# An antibody Fv against a helical face of a bacterial aryl-sulfate sulfotransferase

This site asks a binder to cover grease and satisfy charge at once. Its helices expose leucines, alanines and other nonpolar side chains, interspersed with acids and arginines that are costly to bury without a partner. The target is a bacterial aryl-sulfate sulfotransferase, possibly just one domain, and the binder is an antibody Fv. Every structure and outcome here is a computed prediction, untested at the bench.

Target sequence: MSGGRIVKRSVLLAGHRTSVSIEEPFWDALKDMARARGLSLNSLIAQIDAERQDANLSSAIRVAVLAHYQDRDLAALRAG

Starting Fv: VH: QVQLVQSGAEVKKPGSSVKVSCKASGYTSDFYYDNWVRQAPGQGLEWMGEIDARNGNTYYNEKFKAKATITADKSTSTAYMELSSLRSEDTAVYYCARAYWFGLRAMKYWGQGTTVTVSS VL: DIQMTQSPSSLSASVGDRVTITCRASQDIRNRLNWYQQKPGKAPKLLIYYASILQSGVPSRFSGSGSGTDFTFTISSLQPEDIATYFCQQLNGFPFTFGGGTKVEIK

Structure prediction before any mutation:
């Protein structure tokens, strides 16, 4: 329970509805990621879904949030 | 599932150049980096640089910045690395490897390697 | 450049033995470290990423641990097919440096 409340959400992927259960801080980060990349939230989730292979979607989203912050650190180095 | 297939082995003379290709099949996302990794005979692995598939931006290991040029063609799903002014110490196996940014940059997919031999 | 000191450079062990390989980073790299297996004449294969996450399809006898500067890769029960050279790689900063490798052989 520490680390935020898990909320179940419905998203539209490839023409069908899929359920995602994830902690609010991760969902909020995912929204920020979509904004930073100029994508709709649904479009970003679709890209994550396409590469998750055997991982469940909630786990893939948590990993993508981690990857976003790793990539921001590296992007700062590329600019410098 | 992605498969990376590299161009064939090359035997080159000193002072010439070579362009190695890395073609992807089974592509599912456009958020990835193609990396190039060198392995000299009997030696370890050296990261040479990367290209961001979305925008073509590159980042080079400074050791290889004057030697290597990394490019990509999105329409053919192919990455390239050109090595210029070849010398005998450029003899190595060159690998391409693909990492998806939302997979923590893990280089999950590797080409089979391209052996470049530089001799007179 | 972030230096990765991998040890040992080679080892020889029996089937069923526990094998431990270490990597030390010259600075804090958080958990941004991968482990690869390379068999002779083949491309490297990703085994572990983010210090401890097992790649899909990789046998559970492989594991990784550590954070910051000290990292450990373990094969819980060495198998004949595990003869290979193992490499760590940091991804905290450019260039993404590899460790020197550890050649694992069966006695």

Numbering runs sequentially along each chain. Binder residues carry VH or VL, and unprefixed residues belong to the target. Each variant is made from, and compared with, the best design so far, called the parent.

## The heavy-chain loops near R37 and Q47

The first variant pairs VH F31V with VL S56G. The phenylalanine rests on L39 and Q47, while the serine hydrogen-bonds to D54. The pair scores below the parent. Valine touches R37 and L39 but misses Q47, and glycine only brushes Q53. VH Y109 gains a hydrogen bond to E51, which apparently cannot make up for the shorter side chains.

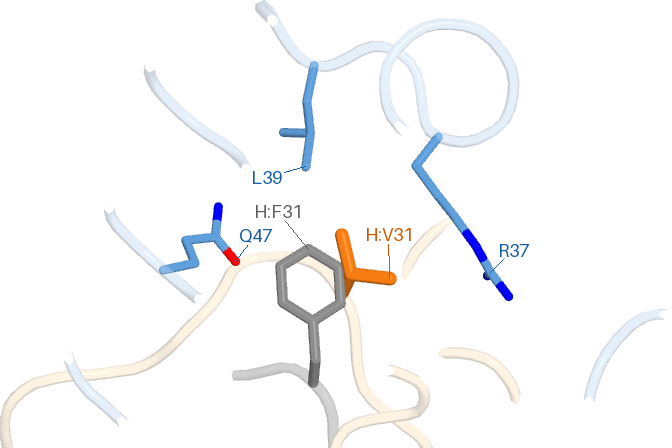
VH F31V beside R37, L39 and Q47, with the old side chain gray, the new one orange and target residues blue. These views use one predicted model apiece and draw its polar contacts as dashes; the text counts only contacts that most of the models share.

Next come VH F31L, E50D, Y100K and Y109H. Besides the VH F31 contacts, these involve a salt bridge from VH E50 to R78, VH Y100 lying against E51, and a hydrogen bond from VH Y109 to Q53. The result is a poorer predicted binder. Leucine keeps both neighbors, lysine pairs with E51, and VH D52 and R54 engage R37. However, the shorter aspartate and histidine lose their partners, and VL links to D73 and D54 disappear. These losses probably outweigh the gains.

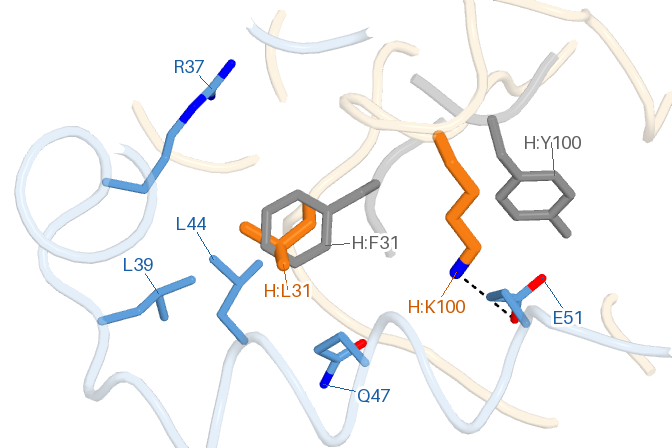
VH F31L and Y100K near L39, Q47 and E51.

VH W101H changes a single residue in CDR-H3, a tryptophan lying against M33, R37, A67 and H68. The calculation favors this swap, and the variant becomes the parent. Histidine only grazes A67 and D71, while VH R54 gains a hydrogen bond to the R37 backbone and VH R105 leaves L74. Neighboring VH F102 now lies against M33, R37, L44 and A64, so the smaller ring may give it room to settle.

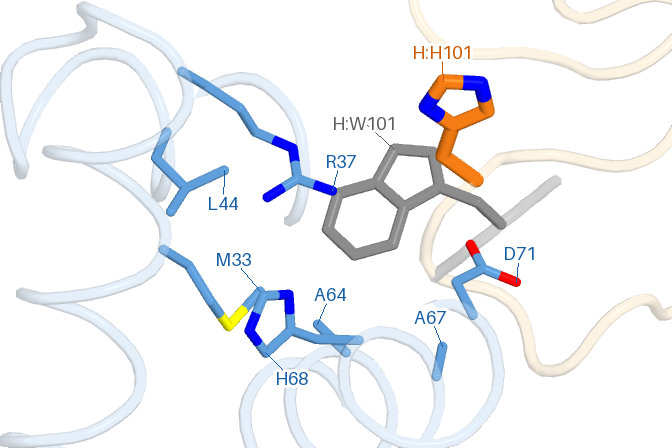
VH W101H among M33, R37, A67, H68 and D71.

## Around D71 and R78

Another variant combines VH Y59F and R105M with VL S56T and G93R. In the parent, VH Y59 leans on R78, VH R105 forms a salt bridge with D71, VL S56 bonds to D54, and VL G93 skims L74 and L77. This set is far inferior by the score. No reliable binding arrangement emerges, so there are no new contacts to read. Removing the charge opposite D71 is one plausible cause, and replacing glycine with bulky arginine is another.

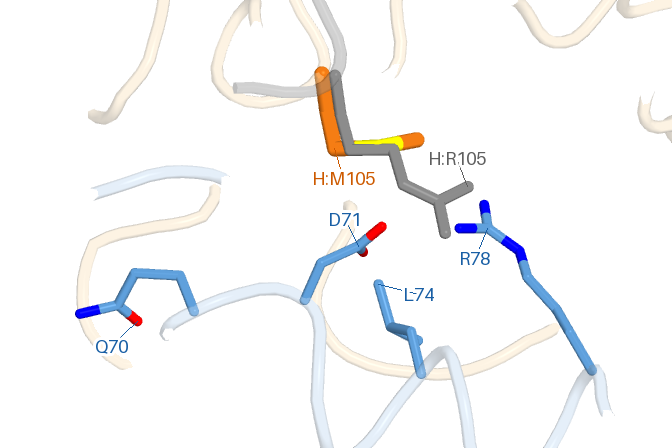
VH R105M with Q70, D71, L74 and R78.

VH Y33R replaces a tyrosine that both touches D71 and hydrogen-bonds to it. The variant scores level with the parent, which stays. Arginine makes a salt bridge to D71, while VH F31 and R54 lose their contacts with R37. Either polar partner seems acceptable to this aspartate, though a gain there could be masked by the losses.

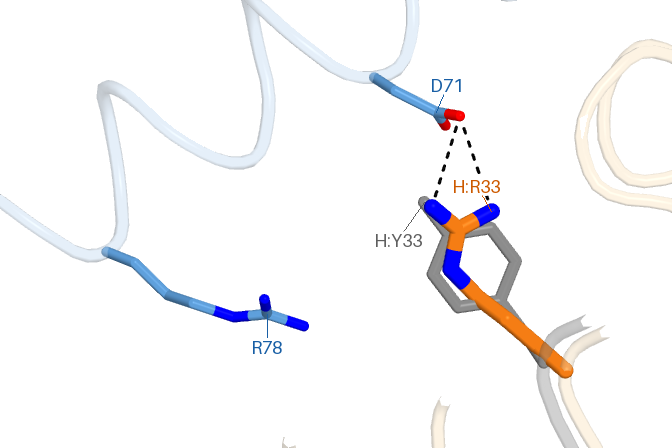
VH Y33R near D71 and R78.

## The nonpolar patch at L44 and A64

VH F31L, H101W and F102W are tried with VL N92S. VH F31 currently touches R37, L39 and Q47, and VH F102 sits among M33, R37, L44 and A64. VH H101 lightly meets A67 and D71, as VL N92 does L74 and L77. The combination is strongly disfavored by the calculation, and its placement on the target is uncertain. Adjacent tryptophans may overcrowd the patch, although restoring VH W101 already undoes a favorable swap.

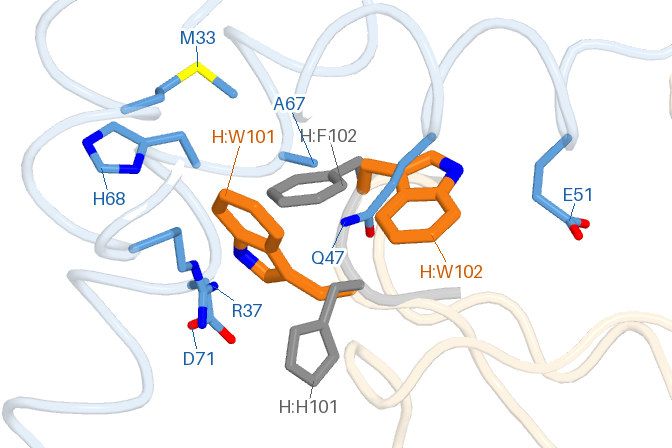
VH F102W and H101W near M33, R37, Q47, A67 and H68.

VH E50Q and F102Y are chemically modest swaps, affecting the salt bridge to R78 and that same phenylalanine against L44 and A64. Together they score far below the parent, again without a trustworthy model of the complex. Glutamine gives up the charge, and tyrosine may push a hydroxyl into nonpolar surroundings. Either could be responsible.

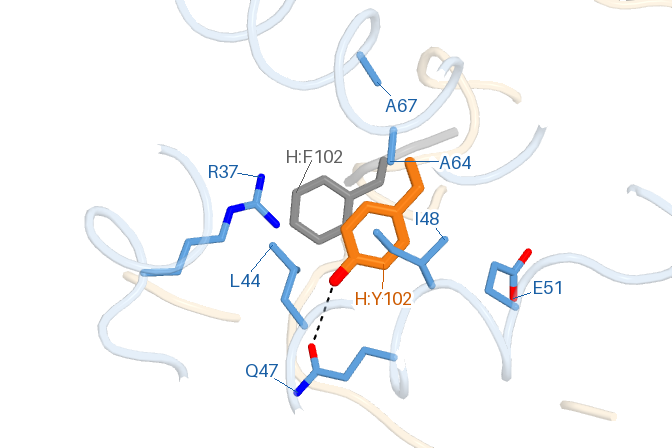
VH F102Y with R37, L44, I48 and A64.

## The flanking arginines and CDR-L3

The next variant carries VH R54E and G56R with VL L91I and F94D. VH R54 bonds to the R37 backbone, and VH G56 has no lasting contact. VL L91 skims Q70 and L74, while VL F94 lies on L74 and R78. This is a better predicted binder, and all four swaps pass into the new parent.

VH E54 now forms a salt bridge with R37, and VL D94 forms one with R78. VH R56 stays clear of the target, and VL I91 only brushes Q70. Elsewhere, VH H101 hydrogen-bonds to R37, the VH L104 backbone bonds to Q70, and VH R105 returns to L74. Matching acids to the target's arginines is the likeliest explanation, though no swap is tested alone.

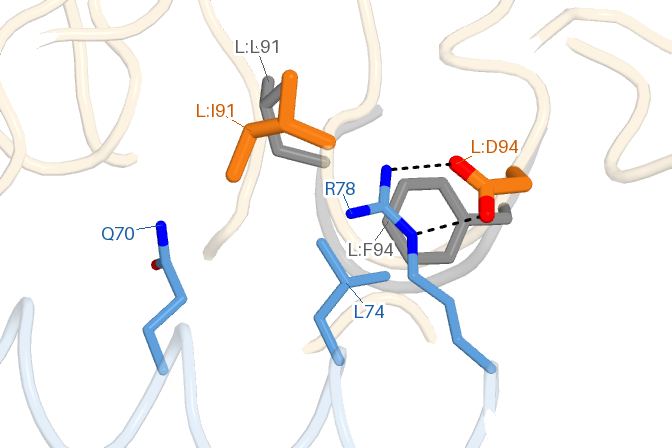
VL F94D and L91I beside Q70, L74 and R78.

VH D30T, at a position with no stable contact, is then combined with VL D94F, which reverses the swap facing R78. The pair is computed to be unfavorable. Threonine makes no stable contact either, and phenylalanine regains L74. VH K108 pairs with E51, but R78 loses its salt bridges to both VL D94 and VH E50. This supports a preference for acid at VL 94, with the caveat that VH 30 changes too.

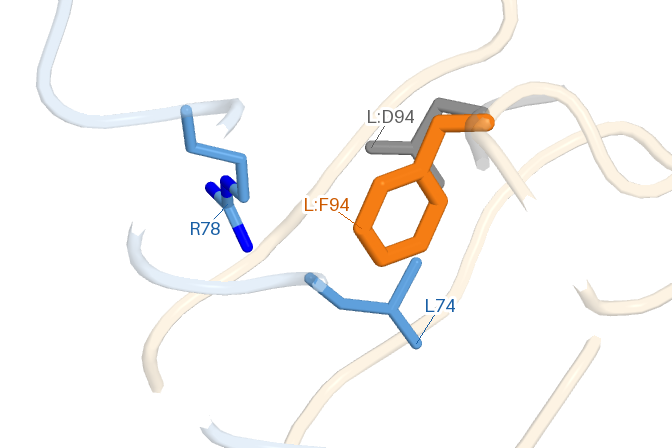
VL D94F next to L74 and R78.

VL G93S adds a small side chain where glycine just reaches L74. The score is essentially unchanged, and the parent is kept. Serine makes only glancing contact with L74 and L77, probably too little to matter.

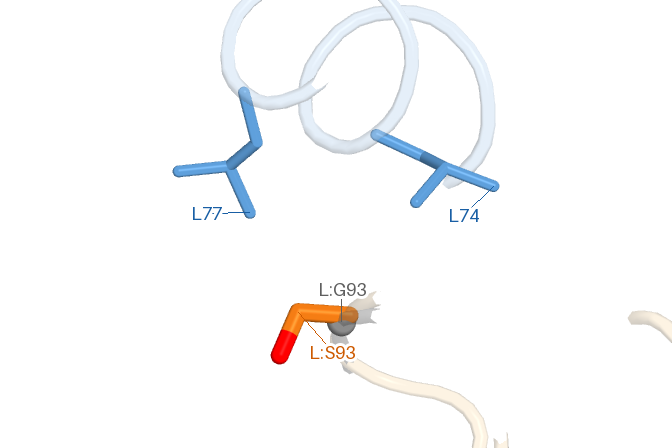
VL G93S near L74 and L77.

## The center of the interface and its aromatic rim

VH F102V and L104I alter the nonpolar residues of CDR-H3. The phenylalanine touches M33, R37, L44, I48 and A64. The leucine covers V63, L66 and A67, and its backbone bonds to Q70. The variant is a much poorer predicted binder. Valine retains only I48 and isoleucine only V63. The VH S29 bond to Q47 and the VH E54 bridge to R37 also go, although VL Y50 gains a bond to Q70. Nonpolar character alone seems insufficient, since these side chains, branched close to the backbone, cover much less surface.

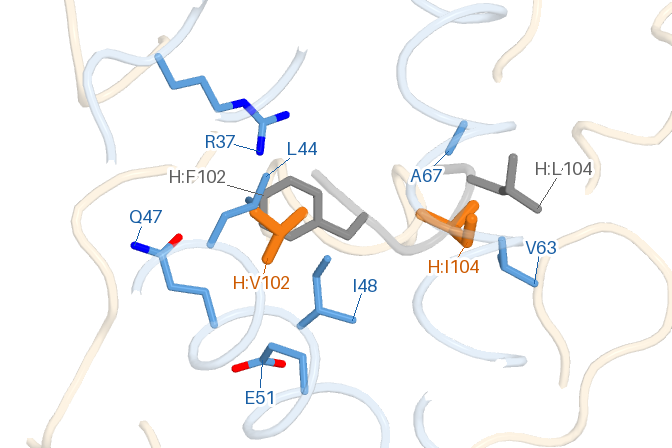
VH F102V and L104I among L44, I48, V63 and A67.

VH Y33F comes next, with VL Y50F, N92V and F96Y. VH Y33 hydrogen-bonds to D71, VL Y50 rests on L66, VL N92 skims L74 and L77, and VL F96 lies on L74. The set scores well below the parent, a large drop. The swapped VL positions keep their contacts, but VH F33 scarcely reaches D71. VH S29 loses Q47, and VL R32 trades packing on Q70 and D73 for a hydrogen bond to Q70. The missing donor at VH 33 is a reasonable suspect, given that arginine, also a donor, is tolerated there.

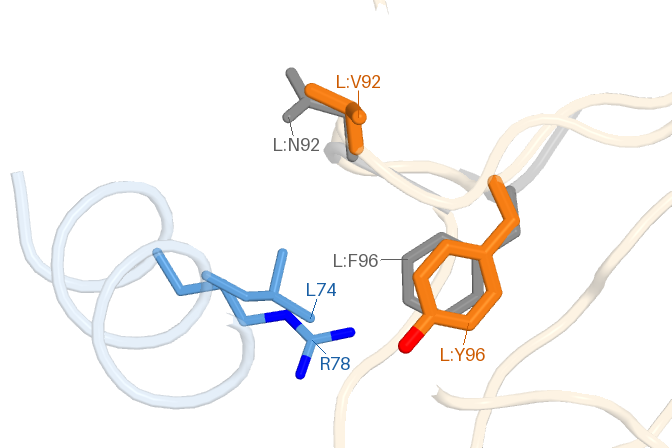
VL F96Y and N92V near L74 and R78.

VH F31Y and VL Y50F add a hydroxyl to the ring on L39 and Q47 and remove one from the ring on L66. The calculation disfavors the pair. Both rings keep their neighbors, so their own contacts do not explain the result. Further away, the VH L104 bond to Q70 and the VH R105 contact with L74 vanish, while VL R32 pairs with D71, suggesting a subtle shift in seating.

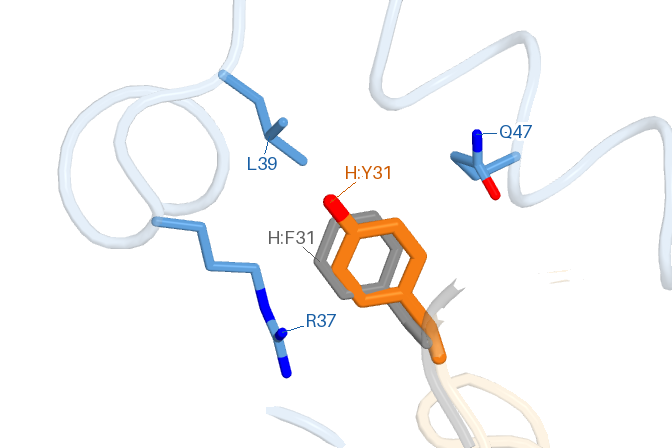
VH F31Y with R37, L39 and Q47.

## Around E51 and the periphery

VH Y100S and G103T redistribute bulk within CDR-H3. The tyrosine lies against E51 and hydrogen-bonds to it, while the glycine grazes A67. This variant is superior by the score and takes over as parent. Serine still touches E51, and threonine lightly meets E51, V63 and A67. VH Y27 now supplies the hydrogen bond to E51, VH Y33 closes onto D71, and VH F102 trades M33 for Q47, though VH R105 leaves L74. The loops may fit together better, but the two swaps cannot be credited separately.

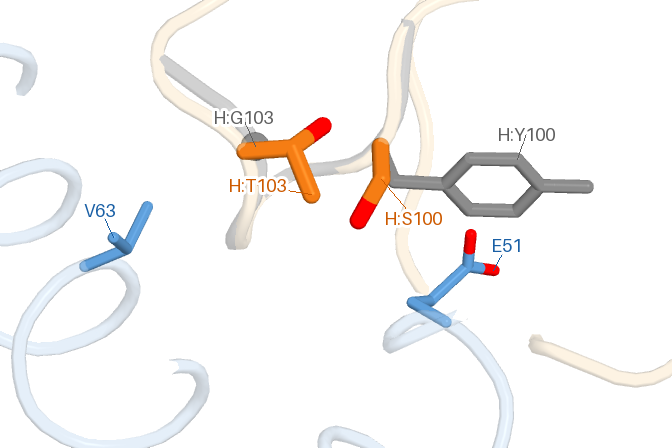
VH Y100S and G103T beside E51 and V63.

VL I53L changes a CDR-L2 residue with no persistent target contact. It scores about the same and is not carried forward. Leucine also stays off the target, consistent with the lack of effect.

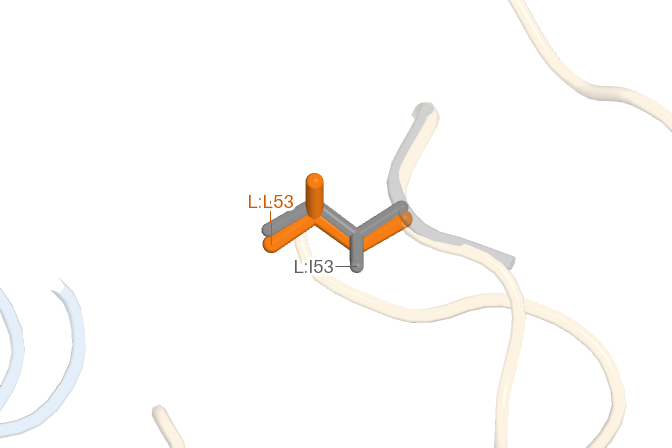
VL I53L, with no target residue close enough to draw.

VH T28G and D30E are combined with VL R30G and N92D. The VH residues brush A50 and Q47, respectively, VL R30 forms a salt bridge with D73, and VL N92 skims L74 and L77. The calculation has no clear preference, so the parent stands. VH E30 settles against Q47 with a backbone hydrogen bond, while VH G28 and VL D92 make only light contact. Both VL R30 and R32 lose their bridges to D73. These may be dispensable, or the gain at Q47 may offset them.

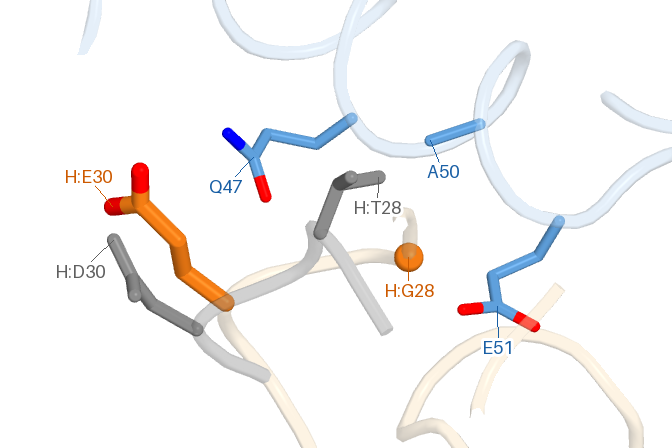
VH D30E and T28G near Q47, A50 and E51.

## What this surface wants

The best design carries VH R54E, G56R, Y100S, W101H and G103T, with VL L91I and F94D. It scores far above the starting Fv, and its interface is predicted with confidence.

Final Fv: VH: QVQLVQSGAEVKKPGSSVKVSCKASGYTSDFYYDNWVRQAPGQGLEWMGEIDAENRNTYYNEKFKAKATITADKSTSTAYMELSSLRSEDTAVYYCARASHFTLRAMKYWGQGTTVTVSS VL: DIQMTQSPSSLSASVGDRVTITCRASQDIRNRLNWYQQKPGKAPKLLIYYASILQSGVPSRFSGSGSGTDFTFTISSLQPEDIATYFCQQINGDPFTFGGGTKVEIK

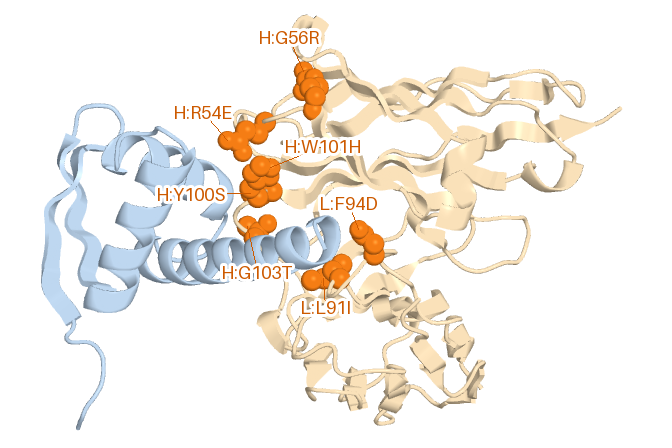
The final complex, with the target pale blue, the binder pale orange and side chains that differ from the start as orange spheres.

The predictions favor a closely fitted nonpolar center, with phenylalanine at VH 102 against L44, I48 and A64, and leucine at VH 104 across V63, L66 and A67. Beside them, histidine is preferred to tryptophan at VH 101, and serine at VH 100 works together with threonine at VH 103.

Around that center, the favored pattern is complementary charge: acids at VH 50 and VL 94 for R78, glutamate at VH 54 for R37, and VH R105 plus a hydrogen-bond donor at VH 33 for D71. VH F31 on L39, VL Y50 on L66 and VL F96 on L74 complete the rim. VL 53 and 93 accept conservative swaps, and the bridges to D73 look negotiable.

The changes to avoid, by these predictions, are resizing VH F102 or adding a hydroxyl to it, replacing VH F31 or L104, and removing partners of D71 or R78. Those warnings come from combined swaps, so they are firmer as a pattern than for any single residue.